Interviewer: The target is a GNAT family N-acyltransferase from Rhodobacterales, possibly just one domain of it: GIGRSYSAQHYDLGGLRDFAGPMLEVGRFCVHPAHPDPEILRIAWAVLTRHVDATGAQLLFGCSSFPGTDTEGYANAFAMLRERHLAPKQWLPRVKAPEVFRFPPLPRSLDAPRARALMPPLLRTYLMMGGWVSDHAVMDRQLNTMHVFTGVEVGTIPSARVRALRQMAGRVGQGDRGFQTPARASPLPR

The starting minibinder is: MRARARVVRGGEVIYRNPDGEELELPPPPEDDPDVDYIQIEFSDGTTMEIVDTSVELALRLVAQL

Here is the predicted structure of the unmutated complex.
């Protein structure tokens, strides 16, 4: 159940025990910081969409990571998340981790494009699908990251966006053409 | 596609998709238990983990990569 998830190690997810329907957790989702390829992010989302369809999941959730622990440098991004993208009250995660940064209120003059640019691409994709977040970030000094809890109710994603993701997912299943890149990666770490 | 994937259950890798060449899937266990996770590494070094998935569905997912 939800209490045994990776996310439940860092967030009190007691409110989500009442969510009706199957849930799917995305564990760690790490974009390579030195050489990000936006097409790979789209392909990863297409793979995930196919799996959501296969499992029947109605909630997709996980942690979205910000590089580093610079709370002041991310303050405007967090303020935007608090103002525009909080989880519904009944599902809002409570604080559990020992070190957190609670999101500040929106400042009077916010540079919205700059604040959005501070958000990781994965988080922006969740938000475009109608996703929502915790009201705090968890500090992970060992990994030099901060992360926020993120959820998406699959049934609330706009139909046109679902169709686009499924079209991309169908191309993934038809062979190498939709996934093909010129470089081969090293074997996965052990 | 050039994604690499591994399926982990009980702390052990039970299937590994080598550079897209190995496609013969092992039969799933009869009771179809859940895996610990699937890890997928894309060609740019991006990785994604998926949990809450049965062995059968995990093997089906990685076979399509």
């Amino acid at each position: 159940g939800i209490g045994r998830s990776y996310s439940a190690q860092h967030y009190d997810l007691g409110g989500l025990r009442d969510f009706a329907g199957p849930m799917l957790e995305v564990g760690r989702f790490c974009v390579h910081p030195a050489h990000p390829d936006p097409e790979i992010l789209r392909i990863a989302w297409a793979v995930l969409t196919r799996h959501v369809d296969a499992t029947g999941a109605q909630l997709l959730f996980g942690c979205s990571s910000f590089p580093g622990t610079d709370t002041e440098g991310y303050a405007n991004a967090f303020a935007m998340l608090r103002e525009r993208h909080l989880a519904p009250k009944q599902w809002l995660p409570r604080v559990k981790a020992p070190e957190v940064f609670r999101f500040p209120p929106l400042p009077r003059s916010l540079d919205a494009p700059r604040a959005r640019a501070l958000m990781p691409p994965l988080l922006r994709t969740y938000l475009m699908m109608g996703g929502w977040v915790s009201d705090h970030a968890v500090m992970d000094r060992q990994l030099n990251t901060m992360h926020v809890f993120t959820g998406v109710e699959v049934g609330t994603i706009p139909s046109a966006r679902v169709r686009a993701l499924r079209q991309m997912a169908g191309r993934v299943g038809q062979g190498d053409r939709g996934f093909q890149t010129p470089a081969r990666a090293s074997p996965l770490p052990r | 596609m050039r994604a690499r994937a591994r399926v982990v259950r009980g702390g052990e890798v039970i299937y590994r998709n080598p550079d897209g060449e190995e496609l013969e899937l092992p039969p799933p266990p009869e009771d179809d238990p859940d895996v610990d996770y699937i890890q997928i590494e894309f060609s740019d070094g991006t990785t994604m983990e998926i949990v809450d998935t049965s062995v059968e569905l995990a093997l089906r997912l990685v076979a399509q990569l």

Designer: Every structure here, and every gain, loss or tie, is a computational estimate rather than a measurement.

Interviewer: The first step mutates the binder with M48->V + D52->A. What happens?

Designer: It scores far below the starting design, which remains the running best. M48, on the binder's fourth strand, nestles against the target's F29, A44, V47 and L48, and valine may be too short to fill that hydrophobic patch. Loop residue D52 sits near the target's like-charged E25, so alanine might offer relief, but the variant has no reliable predicted placement.

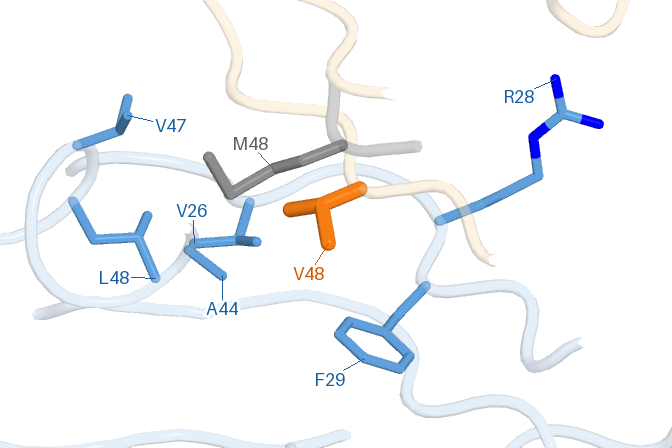
M48->V beside target F29, A44, V47 and L48, with the old side chain gray, the new one orange and target residues blue. Only one of the repeated predictions is pictured each time, with dashes for its possible hydrogen bonds; a bond that most other predictions lack is treated as absent in the text.

Interviewer: What about A5->V + F42->Q?

Designer: That falls far below the running best, with no dependable docking. A5, on the binder's first strand, has no steady target contact, whereas F42, on the third, rests against the target's helical I40 and A44. Putting a polar amide against those nonpolar side chains is the likelier problem.

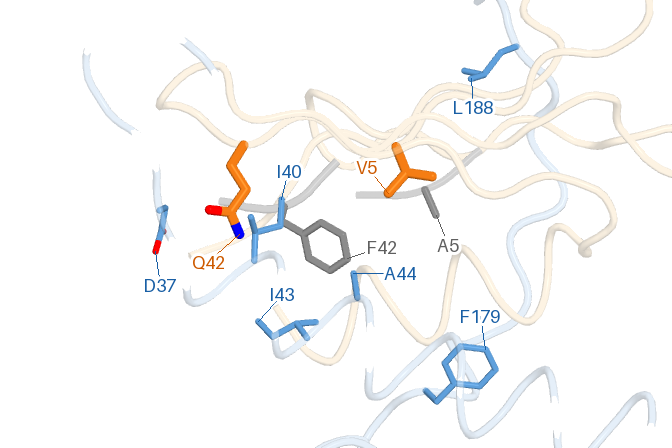
F42->Q and A5->V, with target I40, I43 and A44.

Interviewer: And A5->N + Q64->E?

Designer: Again the score is far below the running best. Q64, on the binder's helix, touches and hydrogen-bonds to the target's R50. Glutamate might seem a natural partner for arginine, but no trustworthy complex emerges to show such a pair. The contacts don't explain the loss, and asparagine at position 5 may contribute.

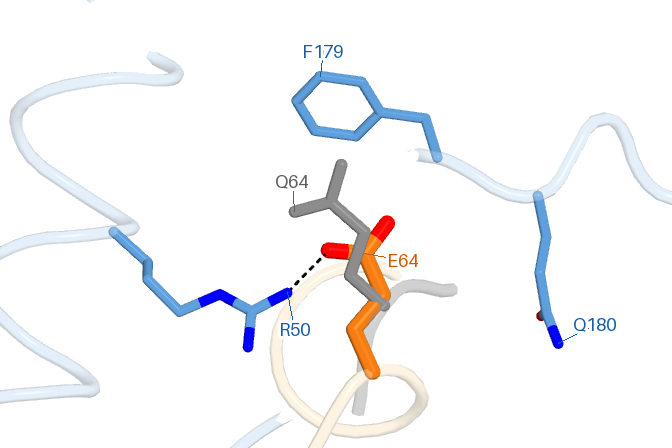
Q64->E, with target R50, F179 and Q180.

Interviewer: How does S43->D + L57->I do?

Designer: It scores below the running best, and its placement is uncertain. The binder's loop residue S43 grazes the target's I40, while its helical L57 brushes the target's H51, A54 and T55. A charge beside isoleucine could be unwelcome, as could a beta-branched residue in the helix. I can't separate the two.

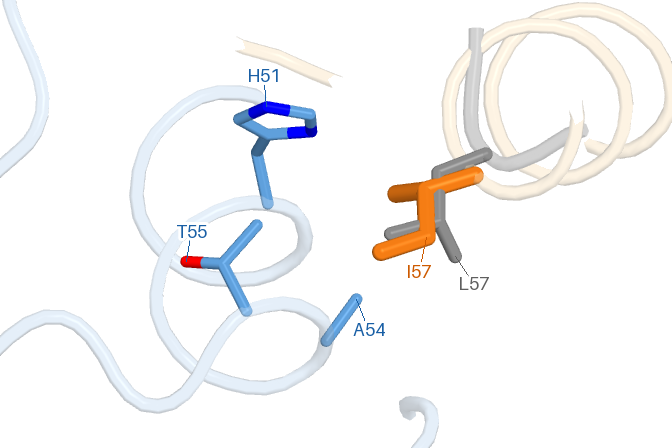
L57->I, with target H51, A54 and T55.

Interviewer: What comes of R2->Q + A5->Y?

Designer: The pair lands below the running best. Neither position, in the binder's opening loop and first strand, holds a steady target contact beforehand, and the variant docks unconvincingly. Tyrosine might crowd the binder's own fold, but the contacts offer no explanation.

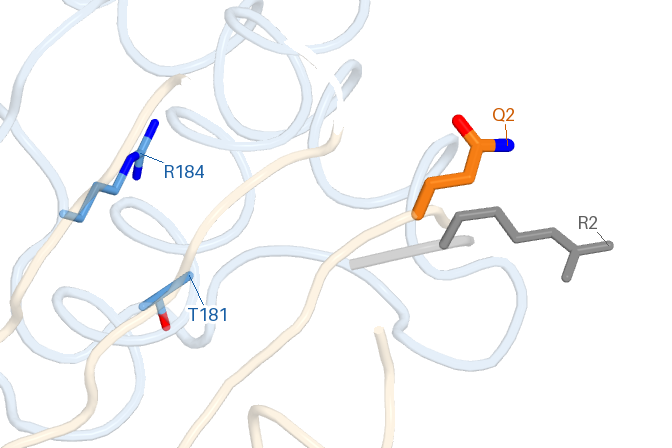
R2->Q, with target T181 and R184.

Interviewer: Suppose the step is A5->F + M48->E.

Designer: Then the design scores far below the running best and has no clear binding position. Glutamate would bring a charge into the patch that methionine fills, among the target's F29, A44, V47 and L48. Shedding water there without a compensating partner is probably costly, though the bulkier residue at binder position 5 could also matter.

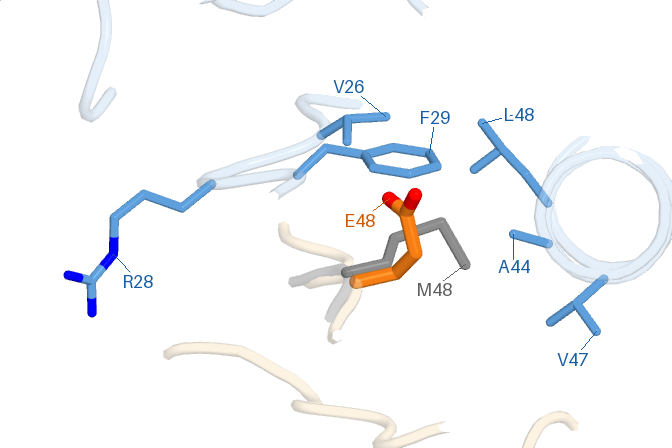
M48->E, with the variant laid onto the earlier design's pose, near target F29, A44, V47 and L48.

Interviewer: Where does A5->M + D44->H end up?

Designer: Below the running best. The binder's loop residue D44 hydrogen-bonds to the backbone of the target's D37 and lies against D37 and I40. Histidine is larger and may not reproduce that bond. With no reliable placement and position 5 changing too, that remains an inference.

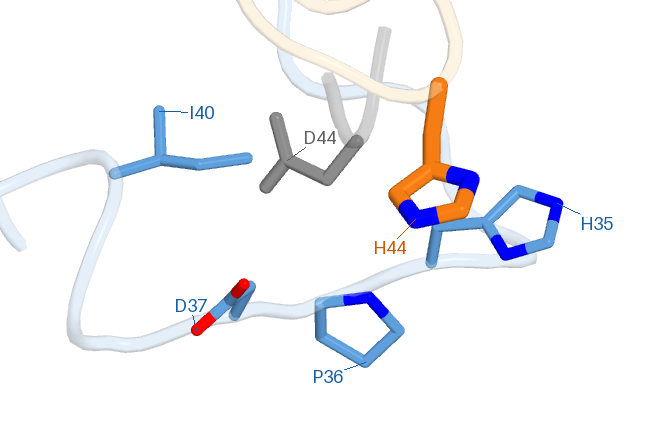
D44->H, with target H35, P36, D37 and I40.

Interviewer: Next is R4->N + E49->Y, both on the binder.

Designer: This scores far below the running best, without a credible complex. The binder's R4, on its first strand, has no steady target contact. E49, on the fourth, forms backbone hydrogen bonds with the target's G27 and R28, plus a salt bridge to R28. Tyrosine could in principle keep the backbone pairing, but it gives up the charge.

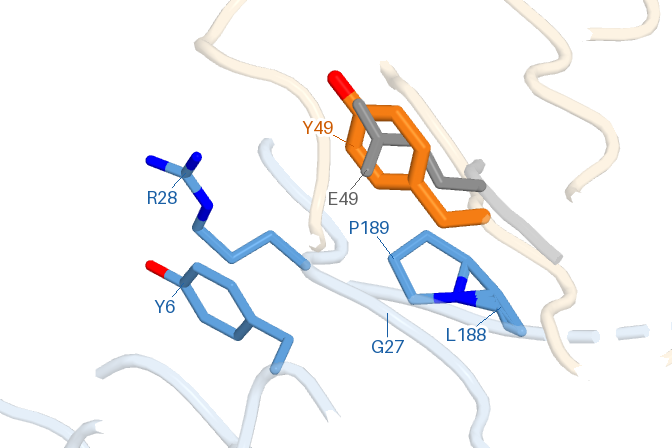
E49->Y, with target Y6, G27 and R28.

Interviewer: And if the binder gets R4->E + E49->Y?

Designer: It too ranks far below the running best, and the docking stays unresolved. Two different replacements for the binder's R4 give the same result, which points toward the shared tyrosine and the lost bridge to the target's R28. Still, both variants also remove the binder's arginine, so E49->Y isn't isolated.

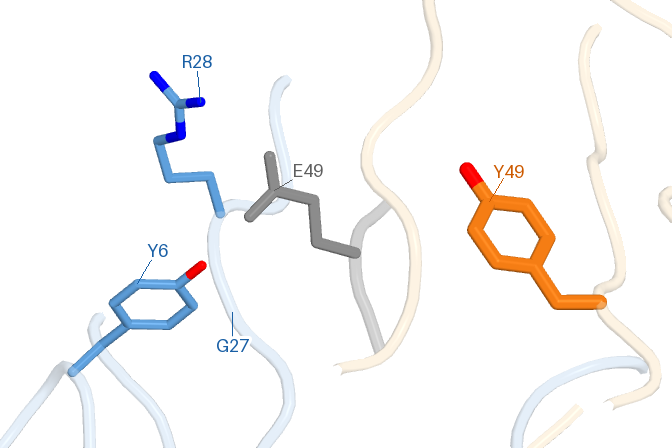
E49->Y, with the variant laid onto the earlier design's pose, near target Y6, G27 and R28.

Interviewer: How about T46->F + M48->F?

Designer: The score drops far below the running best. On the binder's fourth strand, T46 meets the target's F29 and V31, and M48 shares F29. Two rigid rings may overfill the space occupied by a small threonine and a flexible methionine. No convincing arrangement appears, suggesting that hydrophobicity alone is not enough.

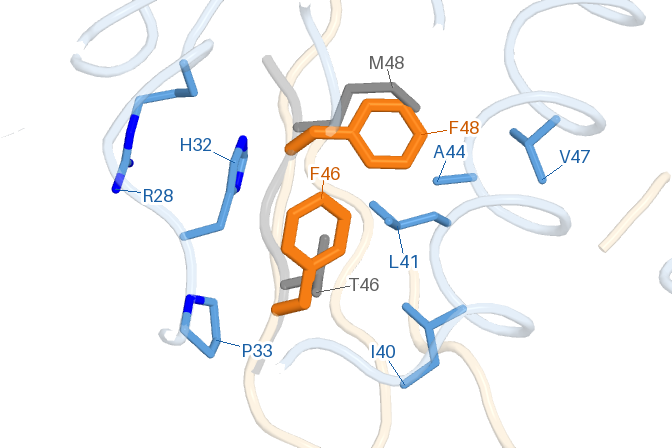
T46->F and M48->F, with target R28, I40, L41, A44 and V47.

Interviewer: What does A5->V + E30->P give?

Designer: A score about level with the running best, so neither mutation is kept. Binder position 5 still has no steady contact, while proline in the loop at 30 newly skims the target's L143. The binder shifts: its L57 settles against the target's H51 and A54, its L61 reaches R50, and its D52 leaves E25. Valine at 5 seems tolerable, which strengthens the case against F42->Q earlier.

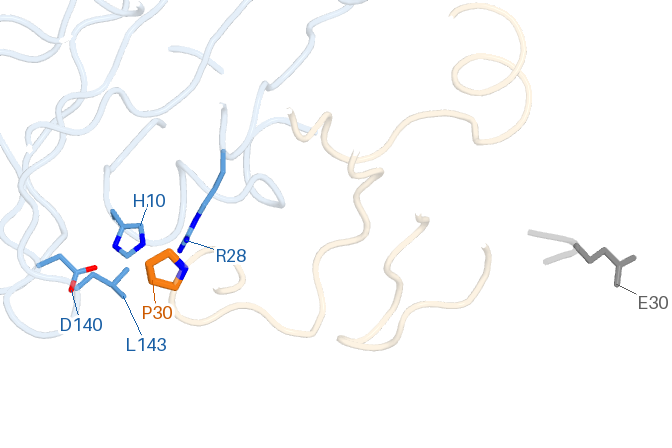
E30->P, with the old binder laid onto the new pose, near target H10, R28, D140 and L143.

Interviewer: Now take M1->F + L57->Y.

Designer: That comes in below the running best, with no secure placement. The binder's M1 lightly touches the target's I43 and D176, and its L57 only brushes H51, A54 and T55. Those marginal contacts may leave less room for aromatic rings than they suggest, though either mutation could be responsible.

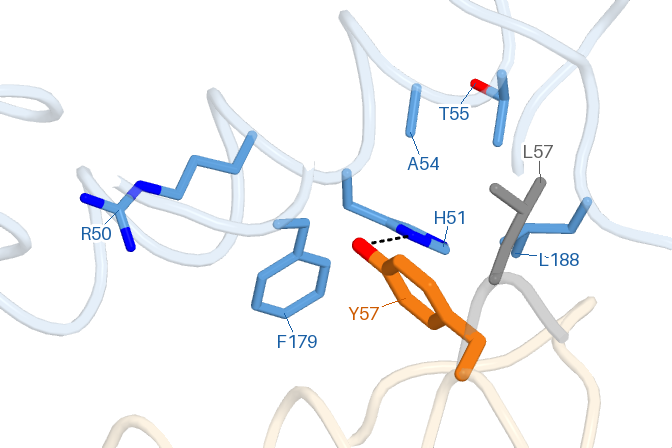
L57->Y, with target R50, H51, A54 and T55.

Interviewer: What is the result of D44->S + T46->N?

Designer: It scores far below the running best, and the complex is poorly defined. Serine may be too short for the binder's hydrogen bond to the target's D37 backbone. Asparagine lacks threonine's methyl group and presents a more polar face to the target's F29 and V31. Two neighboring contacts may therefore weaken together.

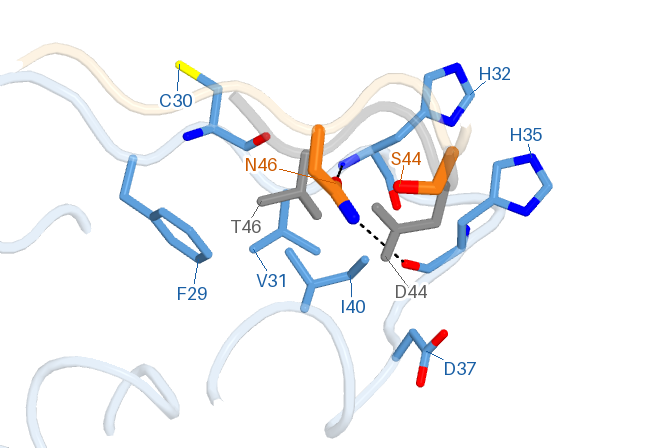
T46->N and D44->S, with target F29, V31, D37 and I40.

Interviewer: And Y37->W + E49->D?

Designer: Those put the design below the running best, again with uncertain docking. Y37, on the binder's third strand, has no steady target contact. Aspartate keeps the charge at 49 but is one carbon shorter, so it may reach the target's R28 less well. The tryptophan's effect is unknown.

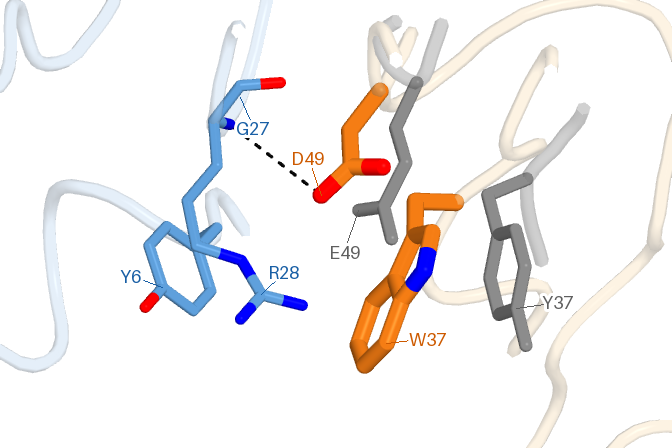
E49->D and Y37->W, with target Y6, G27 and R28.

Interviewer: What happens with D36->T + L57->A?

Designer: The design scores far above the running best and replaces it, carrying both mutations forward. Position 36, on the binder's third strand, has no steady target contact before or after. Alanine at 57 still brushes the target's H51 and T55, but no longer A54. The binder shifts, bringing its P29 against the target's Y6, its I38 against H51, and its D32 into a salt bridge with the target's R4. Its D52 also escapes the like-charged E25.

A small, helix-friendly residue at 57 may allow better seating, consistent with the losses involving isoleucine and tyrosine. But threonine suits strands better than aspartate does, so neither mutation gets sole credit.

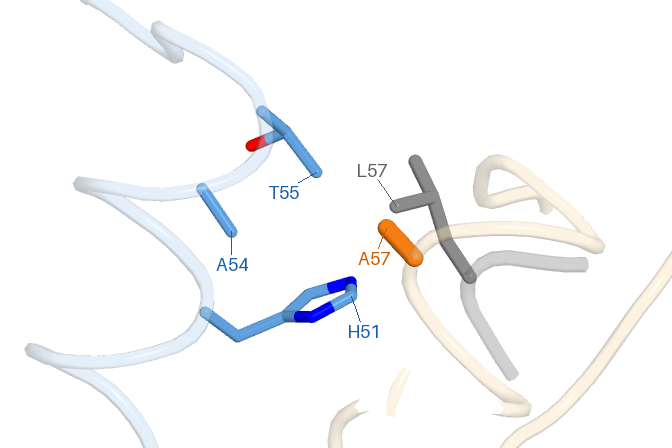
L57->A, with target H51, A54 and T55.

Interviewer: From there, how does D19->T + L65->A fare?

Designer: It scores below the new running best and is dropped. Binder loop position 19 makes no steady contact either way. The terminal L65 lightly touches the target's V47 and V172, whereas alanine meets F179, as the binder's L61 now does. Meanwhile the binder's F42 loses its contact with V47. Contact with F179 apparently doesn't make up for poorer coverage of the target's helix.

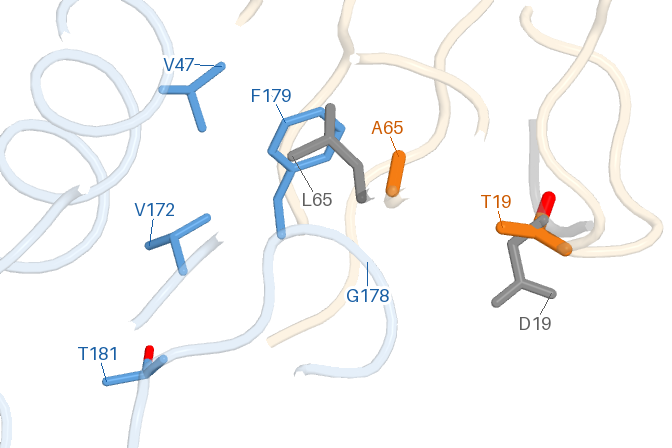
L65->A and D19->T, with target V47, V172 and F179.

Interviewer: What about A3->I + V55->L?

Designer: This one scores above the running best, and both mutations stay. Alanine at binder loop position 3 has no steady contact, but isoleucine just reaches the target's I43, V47 and V172, plausibly extending the hydrophobic interface. Position 55 remains without steady target contact, though leucine generally suits a helix better than valine. Either could contribute.

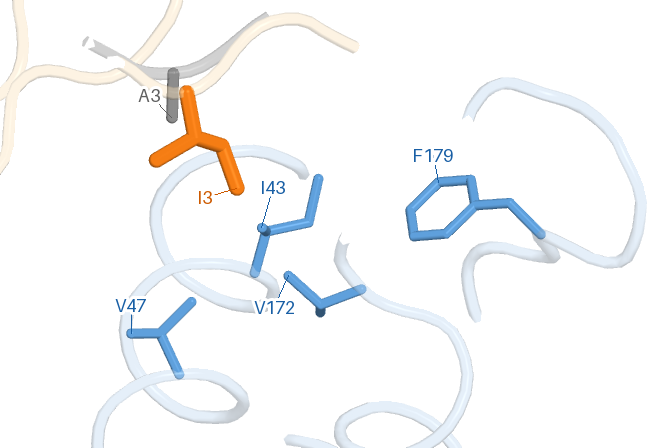
A3->I, with target I43, V47, V172 and F179.

Interviewer: And P26->D + E30->S?

Designer: The pair scores above the running best and is kept. Both lie in a binder loop. P26 has a backbone hydrogen bond to the target's R28, while aspartate only grazes that arginine. E30 skims the target's Q9, and serine has no steady contact. Elsewhere, the binder's D52 comes to rest against the target's R4. The local contacts don't explain the gain, although an acid near R28 or a more flexible loop might help.

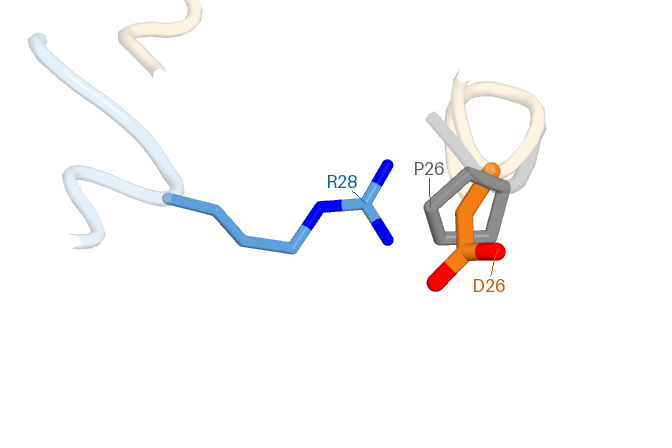
P26->D, with target R28.

Interviewer: Which design is best overall?

Designer: That one, combining A3->I + P26->D + E30->S + D36->T + V55->L + L57->A. It scores far above the start and has a confidently predicted interface, though whether it really binds is unknown.

Its sequence is: MRIRARVVRGGEVIYRNPDGEELELDPPPSDDPDVTYIQIEFSDGTTMEIVDTSLEAALRLVAQL

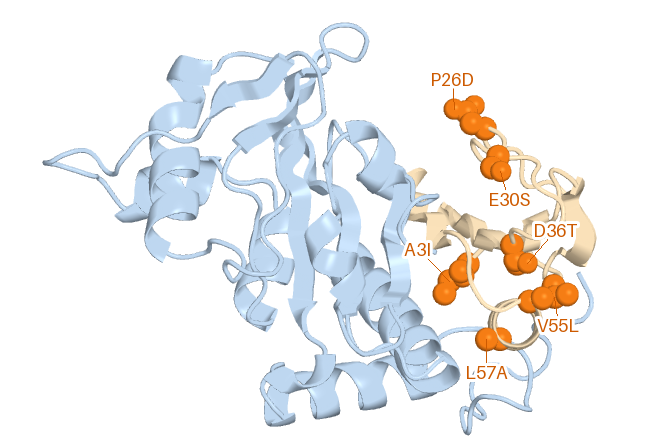
The whole final complex, with the target pale blue, the binder pale orange and side chains that differ from the start as orange spheres.

Interviewer: So what does this target want from a binder?

Designer: The predictions favor a strand that pairs with the target's own, through backbone bonds from binder T47 to C30, E49 to G27 and R28, and V51 to E25. Beside it, they favor nonpolar side chains covering the target's F29, I40, I43, A44, V47 and L48: aromatic F42, flexible M48 and compact T46, supported by I50, L61 and L65.

Polar contacts surround that core in the model. The binder's E49 and D52 form salt bridges with the target's R28 and R4, respectively, while D44 hydrogen-bonds to the target's D37 backbone, T53 to H51 and Q64 to R50.

Since the mutations come in pairs, individual preferences are inferences. The predictions argue against polar replacements at binder positions 42 and 48, crowding or shrinking the core, bulk at 57, and disturbing D44 or E49. They favor keeping that center intact and adjusting its edges, with a small residue at 57 and a longer hydrophobic one at 3.